# Substitutions in a minibinder against a Caulobacteraceae nuclease-domain protein

An arginine in a loop near the N-terminus marked the binding site, offering a positive charge and several hydrogen-bond donors beside a largely nonpolar helical patch. The target was a Phage-Barnase-EndoU-ColicinE5/D-RelE like nuclease 3 domain-containing protein from Caulobacteraceae, possibly a single domain of it.

Target sequence: MAKYRPLACGPVAVAKVNEAWGLNLPPGNAYFSASAQEHAEDRHPVEFATCVANIDRILQFPEWVERSPNQRDGFALIRRVNLGKDILLVALKIKPDEQGRYIISSTYKVTPHDIETRVSKGYAKPV

Starting 83-residue binder: QEELEEELIQLKALVFYNFAREELRSKRDILIAVANQVSNPRISKIVRKLAYRYPEDDDDDEGYSNYKESSKIYKELVKEVKQ

Co-folded model of the target and the binder:
Amino acid sequence: MAKYRPLACGPVAVAKVNEAWGLNLPPGNAYFSASAQEHAEDRHPVEFATCVANIDRILQFPEWVERSPNQRDGFALIRRVNLGKDILLVALKIKPDEQGRYIISSTYKVTPHDIETRVSKGYAKPV
Amino acid sequence: QEELEEELIQLKALVFYNFAREELRSKRDILIAVANQVSNPRISKIVRKLAYRYPEDDDDDEGYSNYKESSKIYKELVKEVKQ
Repeated sequence: MAKYRPLACGPVAVAKVNEAWGLNLPPGNAYFSASAQEHAEDRHPVEFATCVANIDRILQFPEWVERSPNQRDGFALIRRVNLGKDILLVALKIKPDEQGRYIISSTYKVTPHDIETRVSKGYAKPV
Repeated sequence: QEELEEELIQLKALVFYNFAREELRSKRDILIAVANQVSNPRISKIVRKLAYRYPEDDDDDEGYSNYKESSKIYKELVKEVKQ
């Protein structure tokens, strides 16, 4: 028995991703599988609950969008939450599944320095 | 004011976390777990009071899509806390 239920996390702000990176991603909802939740908790146990509680806001109202040239099969949405106390990242696979869903691969906290570095390298853009 | 906001941040995290746990099969069990985990005793009491409004044997057949229920219950709890 899995530790967590799969989560249907709602719509993804793909229009912002498309504009930032010149893509044509279709509209779709995000899905966070039980196994992906366990992976995220294993890697990031301290912030896992906070990430889960805020995924919908991050997906719909990102403040940064990320696409690394070294990981072309994914993208990330990043937002300040919890009154600016936390900056959270949600990583998704760029190709939807058979049901048209964007699969969440991980979620975790990042620092302002992490964001500055990603923007300076051209891997992330404010939106 | 700032302490209340931090307590609501904790409450939100706990509601969504416990709703995602497969072993918690009913809204009552989920909310009792939240009440046991919340640090503020007034908020814990409010959560526990809401938990007892749900039936003891309410088994949730929906194996996913708990964001809708979590959000609904969190919003109800926020109303109760701010009264």

The binder's first helix lay across target Ala49 and Ala53, while its end and the following loop made backbone hydrogen bonds with the arginine, target Arg5. All structures and binding changes were computed estimates, and none was tested experimentally. Each variant carried substitutions in the best binder so far, called the parent.

1. F19D+Y67W sent computed binding sharply down. In the parent, binder Phe19 hydrogen-bonded to target Arg5 through its backbone, and binder Tyr67 rested against target Leu7, Val52 and Asp56. The variant could not be placed reliably, so the effects of the new charge and the larger ring remained unclear.

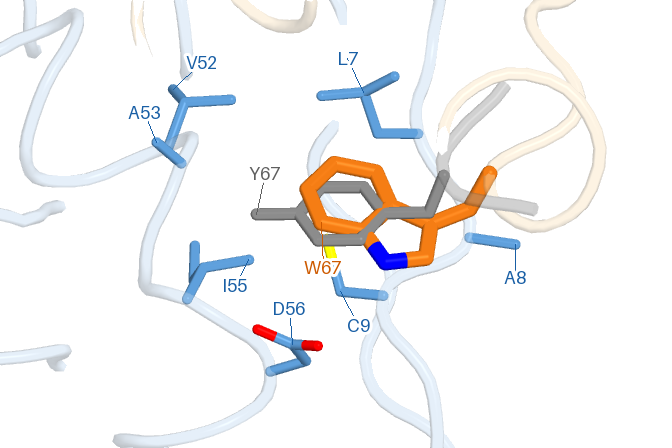
Y67W near target Leu7, Val52 and Asp56, with the old side chain gray, the new one orange and target residues blue. In every panel, a dashed line is a polar contact in that particular model; the text counts only contacts that most of the models share.

2. With F16H, computed binding went far down. Binder Phe16, in the first helix, had covered target Ala53, and no dependable complex emerged without it. A more polar ring probably suited this nonpolar surface poorly.

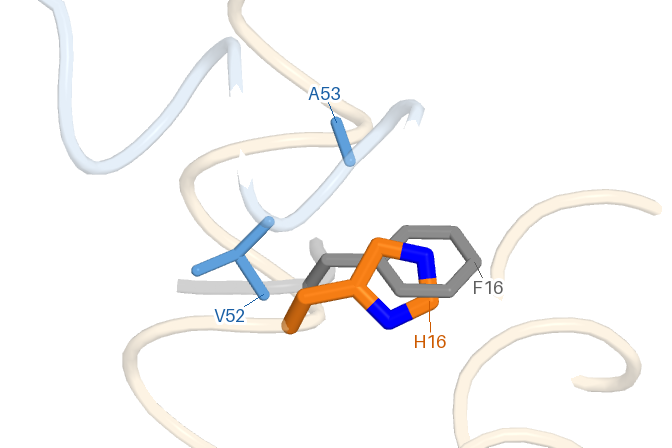
F16H beside target Val52 and Ala53.

3. K12V+Y67Q lowered computed binding greatly. It shortened binder Lys12, which had touched target Ala53, and removed the loop tyrosine that had hydrogen-bonded to the backbone of target Val52. The binding geometry became uncertain, and either substitution could have been responsible.

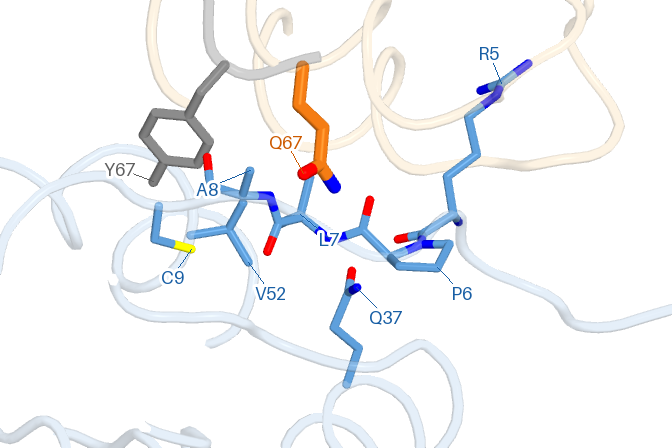
Y67Q overlaid on the parent's pose, near target Leu7, Cys9 and Val52.

4. For F16H+E22P, computed binding fell steeply. Binder Glu22 had paired its backbone with that of target Lys3 and formed a salt bridge with target Arg5. Proline lacks both an amide hydrogen and a charge, but F16H alone had already left the complex poorly defined, so the proline's share was unknown.

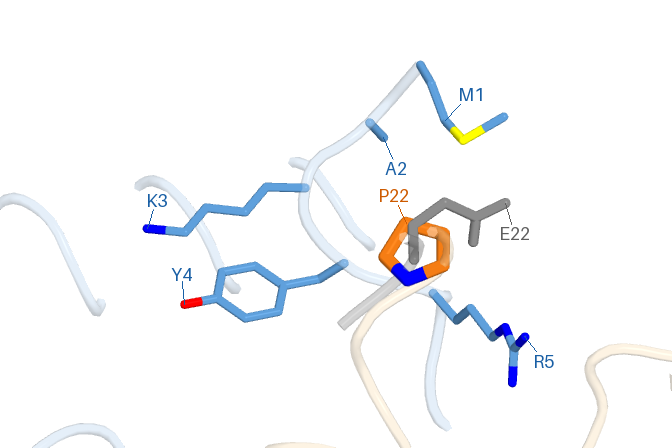
E22P beside target Lys3, Tyr4 and Arg5.

5. I9E drove computed binding far down. This first-helix position still touched target Asn82, while binder Tyr67 gained contact with target Ile55 and binder Tyr64 lost target Pro6. The cost may have come from partly burying a carboxylate where a hydrocarbon had been.

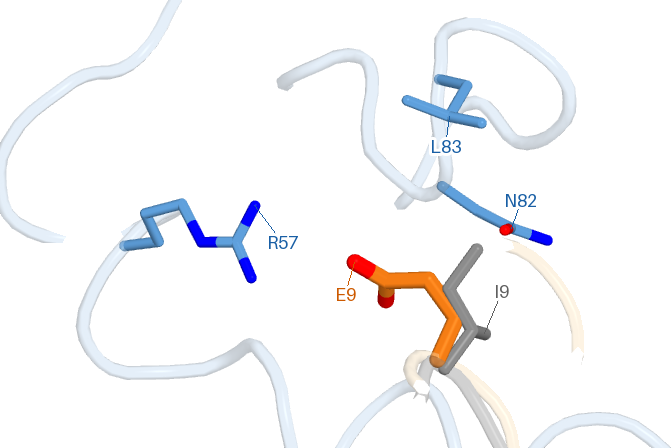
I9E near target Arg57, Asn82 and Leu83.

6. K12S produced a large drop in computed binding. Binder Lys12 had lain against target Ala53, and the variant had no trustworthy placement. Serine was probably too short to replace the lysine's aliphatic stem, although the lost charge may also have mattered.

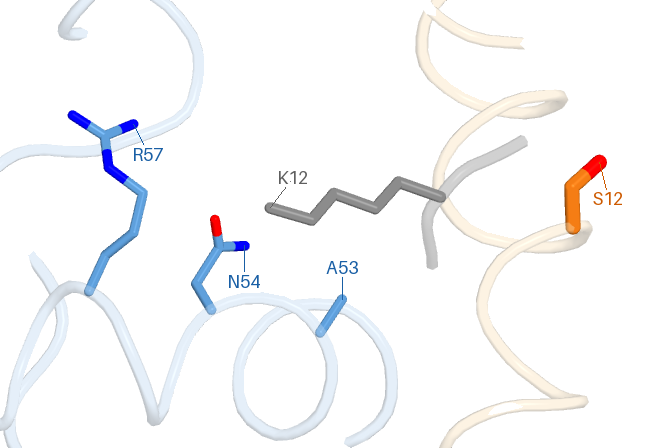
K12S overlaid on the parent's pose, near target Ala53, Asn54 and Arg57.

7. With E62W+Y67H, computed binding went down markedly. Binder position 62, in the fourth helix, made no lasting target contact in either form. Binder His67 kept the hydrogen bond to target Val52 and the contact with Asp56, but traded packing against Leu7 and Val52 for Ile55. Binder Arg21 also lost target Tyr4. Poorer nonpolar coverage was a plausible cause, though neither substitution was isolated.

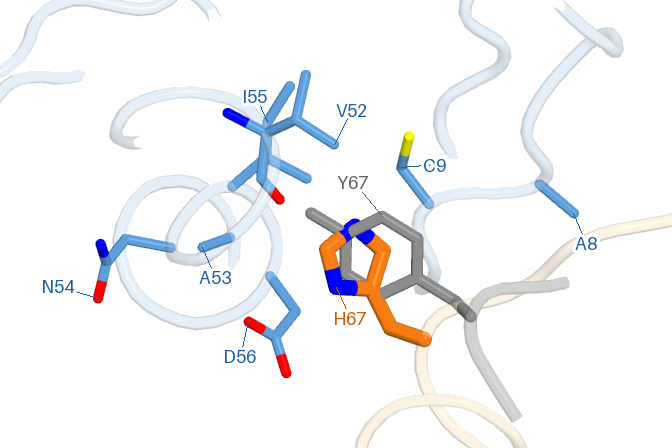
Y67H beside target Val52, Ile55 and Asp56.

8. R25E brought computed binding down. Binder Arg25, in the loop, had sat near the like-charged target Arg5, yet the glutamate only grazed that residue and formed no salt bridge. Binder Tyr64 shifted from target Pro6 to Arg5, and binder Glu22 lost target Met1. Reversing an apparently unfavorable charge was not enough to create an ion pair.

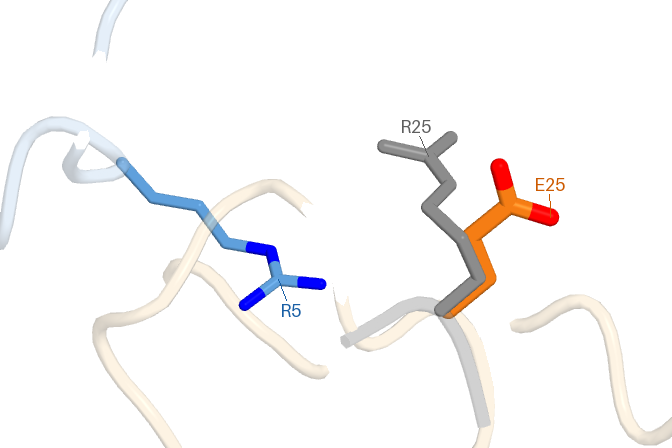
R25E near target Arg5.

9. E22D took computed binding far down. Binder Asp22 retained the backbone pairing with target Lys3, the contact with Tyr4 and the salt bridge with Arg5. It lost target Met1 but added packing and a backbone hydrogen bond to Arg5. These contacts did not explain so large a decline.

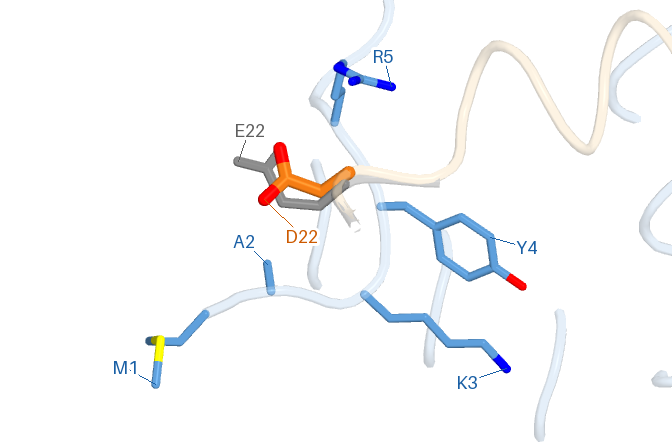
E22D beside target Met1, Lys3, Tyr4 and Arg5.

10. After K12N+F16I, computed binding dropped heavily. Both original first-helix residues had touched target Ala53, and the variant's position on the target was unresolved. Short, polar asparagine and β-branched isoleucine may have covered that patch less well, but their effects were inseparable.

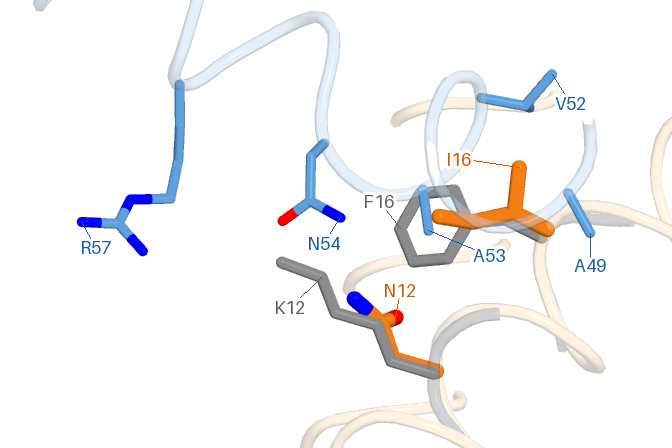
K12N+F16I overlaid on the parent's pose, near target Ala49, Val52, Ala53 and Asn54.

11. I9E+N40S pushed computed binding far down. Binder Glu9 again touched target Asn82, and binder Tyr67 again picked up target Ile55. Binder loop position 40 had no consistent contact before or after. The resemblance to I9E alone suggested that the glutamate accounted for the loss.

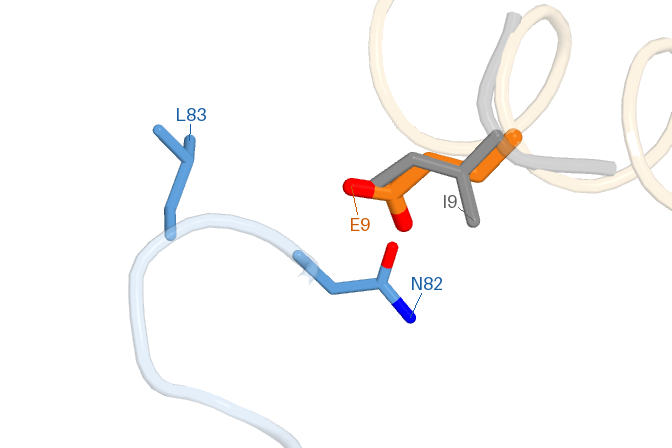
I9E beside target Asn82 and Leu83.

12. With L24K+Y64K, computed binding fell sharply. Binder Leu24 had made a backbone hydrogen bond to target Arg5, and binder Tyr64 had leaned on target Pro6. Added positive charge near the arginine may have been repelled, but no reliable complex was available to check this.

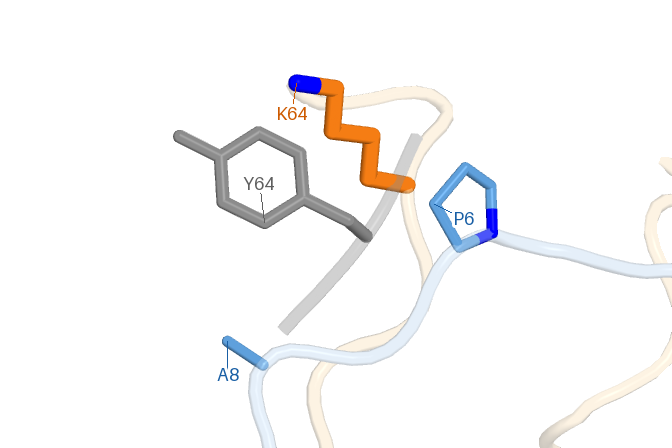
Y64K near target Pro6 and Ala8.

13. K12I+E22W caused a steep fall in computed binding. It put a branched side chain where the binder had met target Ala53, and a bulky ring where it had met target Met1, Lys3, Tyr4 and Arg5. The new contacts could not be established, leaving the cause open.

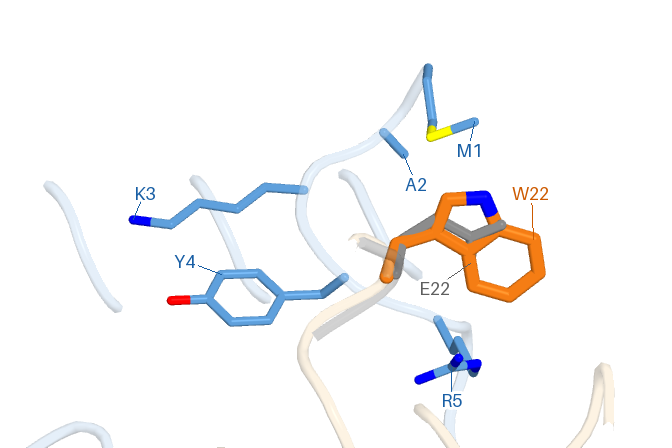
E22W overlaid on the parent's pose, near target Lys3, Tyr4 and Arg5.

14. For Y17R, computed binding went far down. Binder Tyr17, in the first helix, had nestled among target Tyr4, Phe48 and Ala49, whereas the variant found no convincing fit. A flexible, charged side chain was probably a poor replacement in this aromatic cluster.

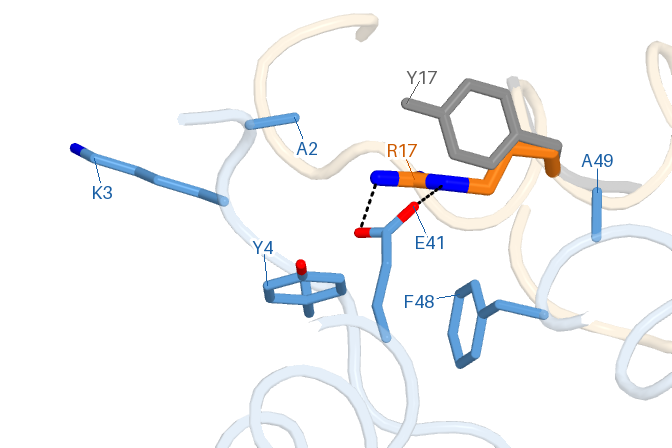
Y17R among target Tyr4, Phe48 and Ala49.

15. A20S cut computed binding severely. Binder Ala20, at the end of the first helix, had shared a backbone hydrogen bond with target Arg5. Serine could in principle make the same bond, yet the bound arrangement became uncertain, suggesting little room for a polar hydroxyl.

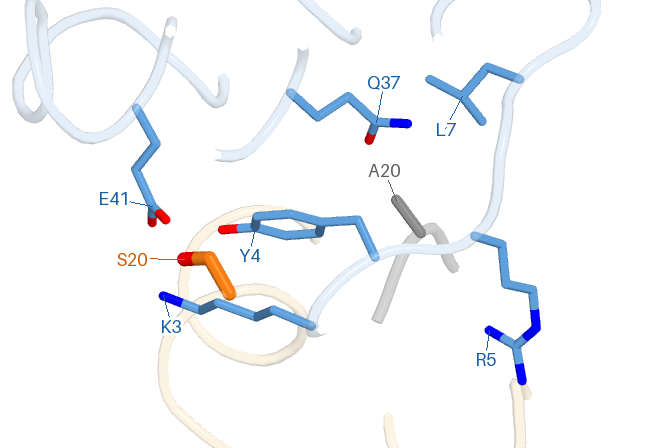
A20S overlaid on the parent's pose, near target Arg5, Leu7 and Gln37.

16. With E22A+S26T, computed binding went far up. Binder Ala22 kept the backbone pairing with target Lys3 and the contact with Tyr4, while giving up Met1 and the Arg5 salt bridge. Neither serine nor threonine at binder position 26 touched the target consistently. The contacts did not explain the gain, and this comparison could not divide the credit between the two loop substitutions. Both were carried into the new parent.

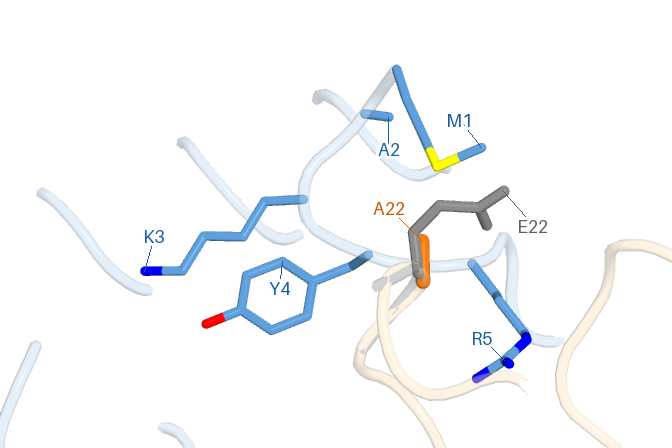
E22A beside target Met1, Lys3, Tyr4 and Arg5.

17. S71K moved computed binding up. Binder Ser71, in the fifth helix, had lacked a steady partner, whereas the lysine formed a salt bridge with target Asp56. This ion pair apparently outweighed the lost packing of binder Tyr67 against the same aspartate. The variant became the parent.

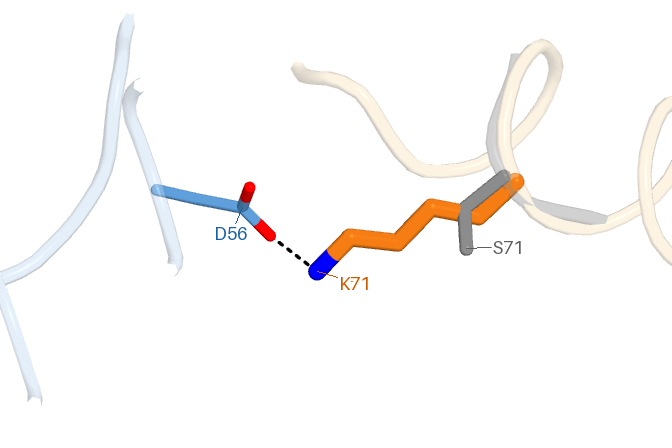
S71K near target Asp56.

18. A22E sent computed binding down. The restored glutamate kept the contacts with target Lys3 and Tyr4 and regained the Arg5 salt bridge, and binder Tyr67 added hydrogen bonds to target Ile55 and Asp56. However, contacts present in this parent disappeared: binder Asp61 and Tyr64 left target Arg5, and binder Ser65 lost its backbone pairing with target Ala8. The reversal showed that alanine itself contributed, perhaps because an acid at position 22 competed with binder Asp61 for the arginine. The parent was retained.

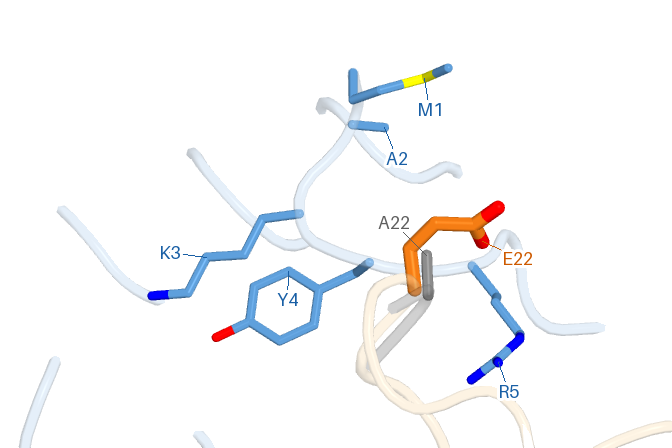
A22E beside target Lys3, Tyr4 and Arg5.

The best design was variant 17, which carried E22A+S26T+S71K. Its computed binding was far above that of the starting binder, and its interface was predicted with confidence.

Final binder: QEELEEELIQLKALVFYNFARAELRTKRDILIAVANQVSNPRISKIVRKLAYRYPEDDDDDEGYSNYKESKKIYKELVKEVKQ

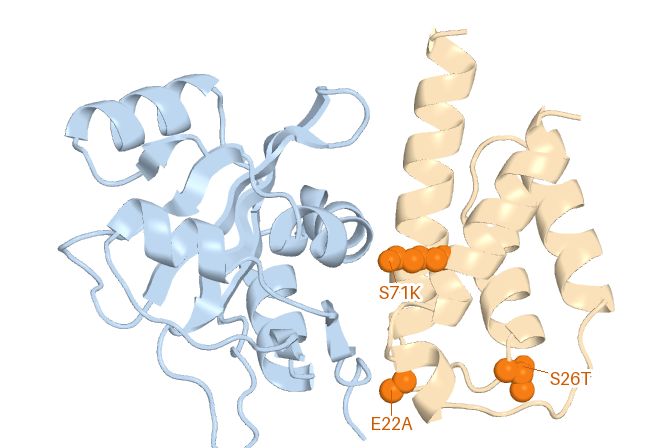
The final complex, with the target pale blue, the binder pale orange and side chains differing from the start shown as orange spheres.

Overall, the predictions favored nonpolar packing along the binder's first helix: hydrophobic Ile9 at target Asn82, long Lys12 at target Ala53 and Asn54, aromatic Phe16 over target Val52 and Ala53, Tyr17 among target Tyr4, Phe48 and Ala49, and small Ala20 beside target Leu7. Target Arg5 was best held by the backbone of binder residues 19, 20, 21 and 24, together with binder Asp61 and Tyr64. Alanine was preferred at binder position 22, where the backbone paired with target Lys3, while the contribution of binder Thr26 remained unresolved. A lysine at binder position 71 suited target Asp56, and binder Tyr67 covered target Leu7 and Cys9, although it was never replaced alone.

The predictions disfavored acids at binder positions 9, 22 and 25, a short side chain at 12, and more polar or charged replacements at 16, 17 and 20. Matching charges paid off selectively in these models: it helped at target Asp56, but not from the binder loop beside target Arg5, which already had backbone partners.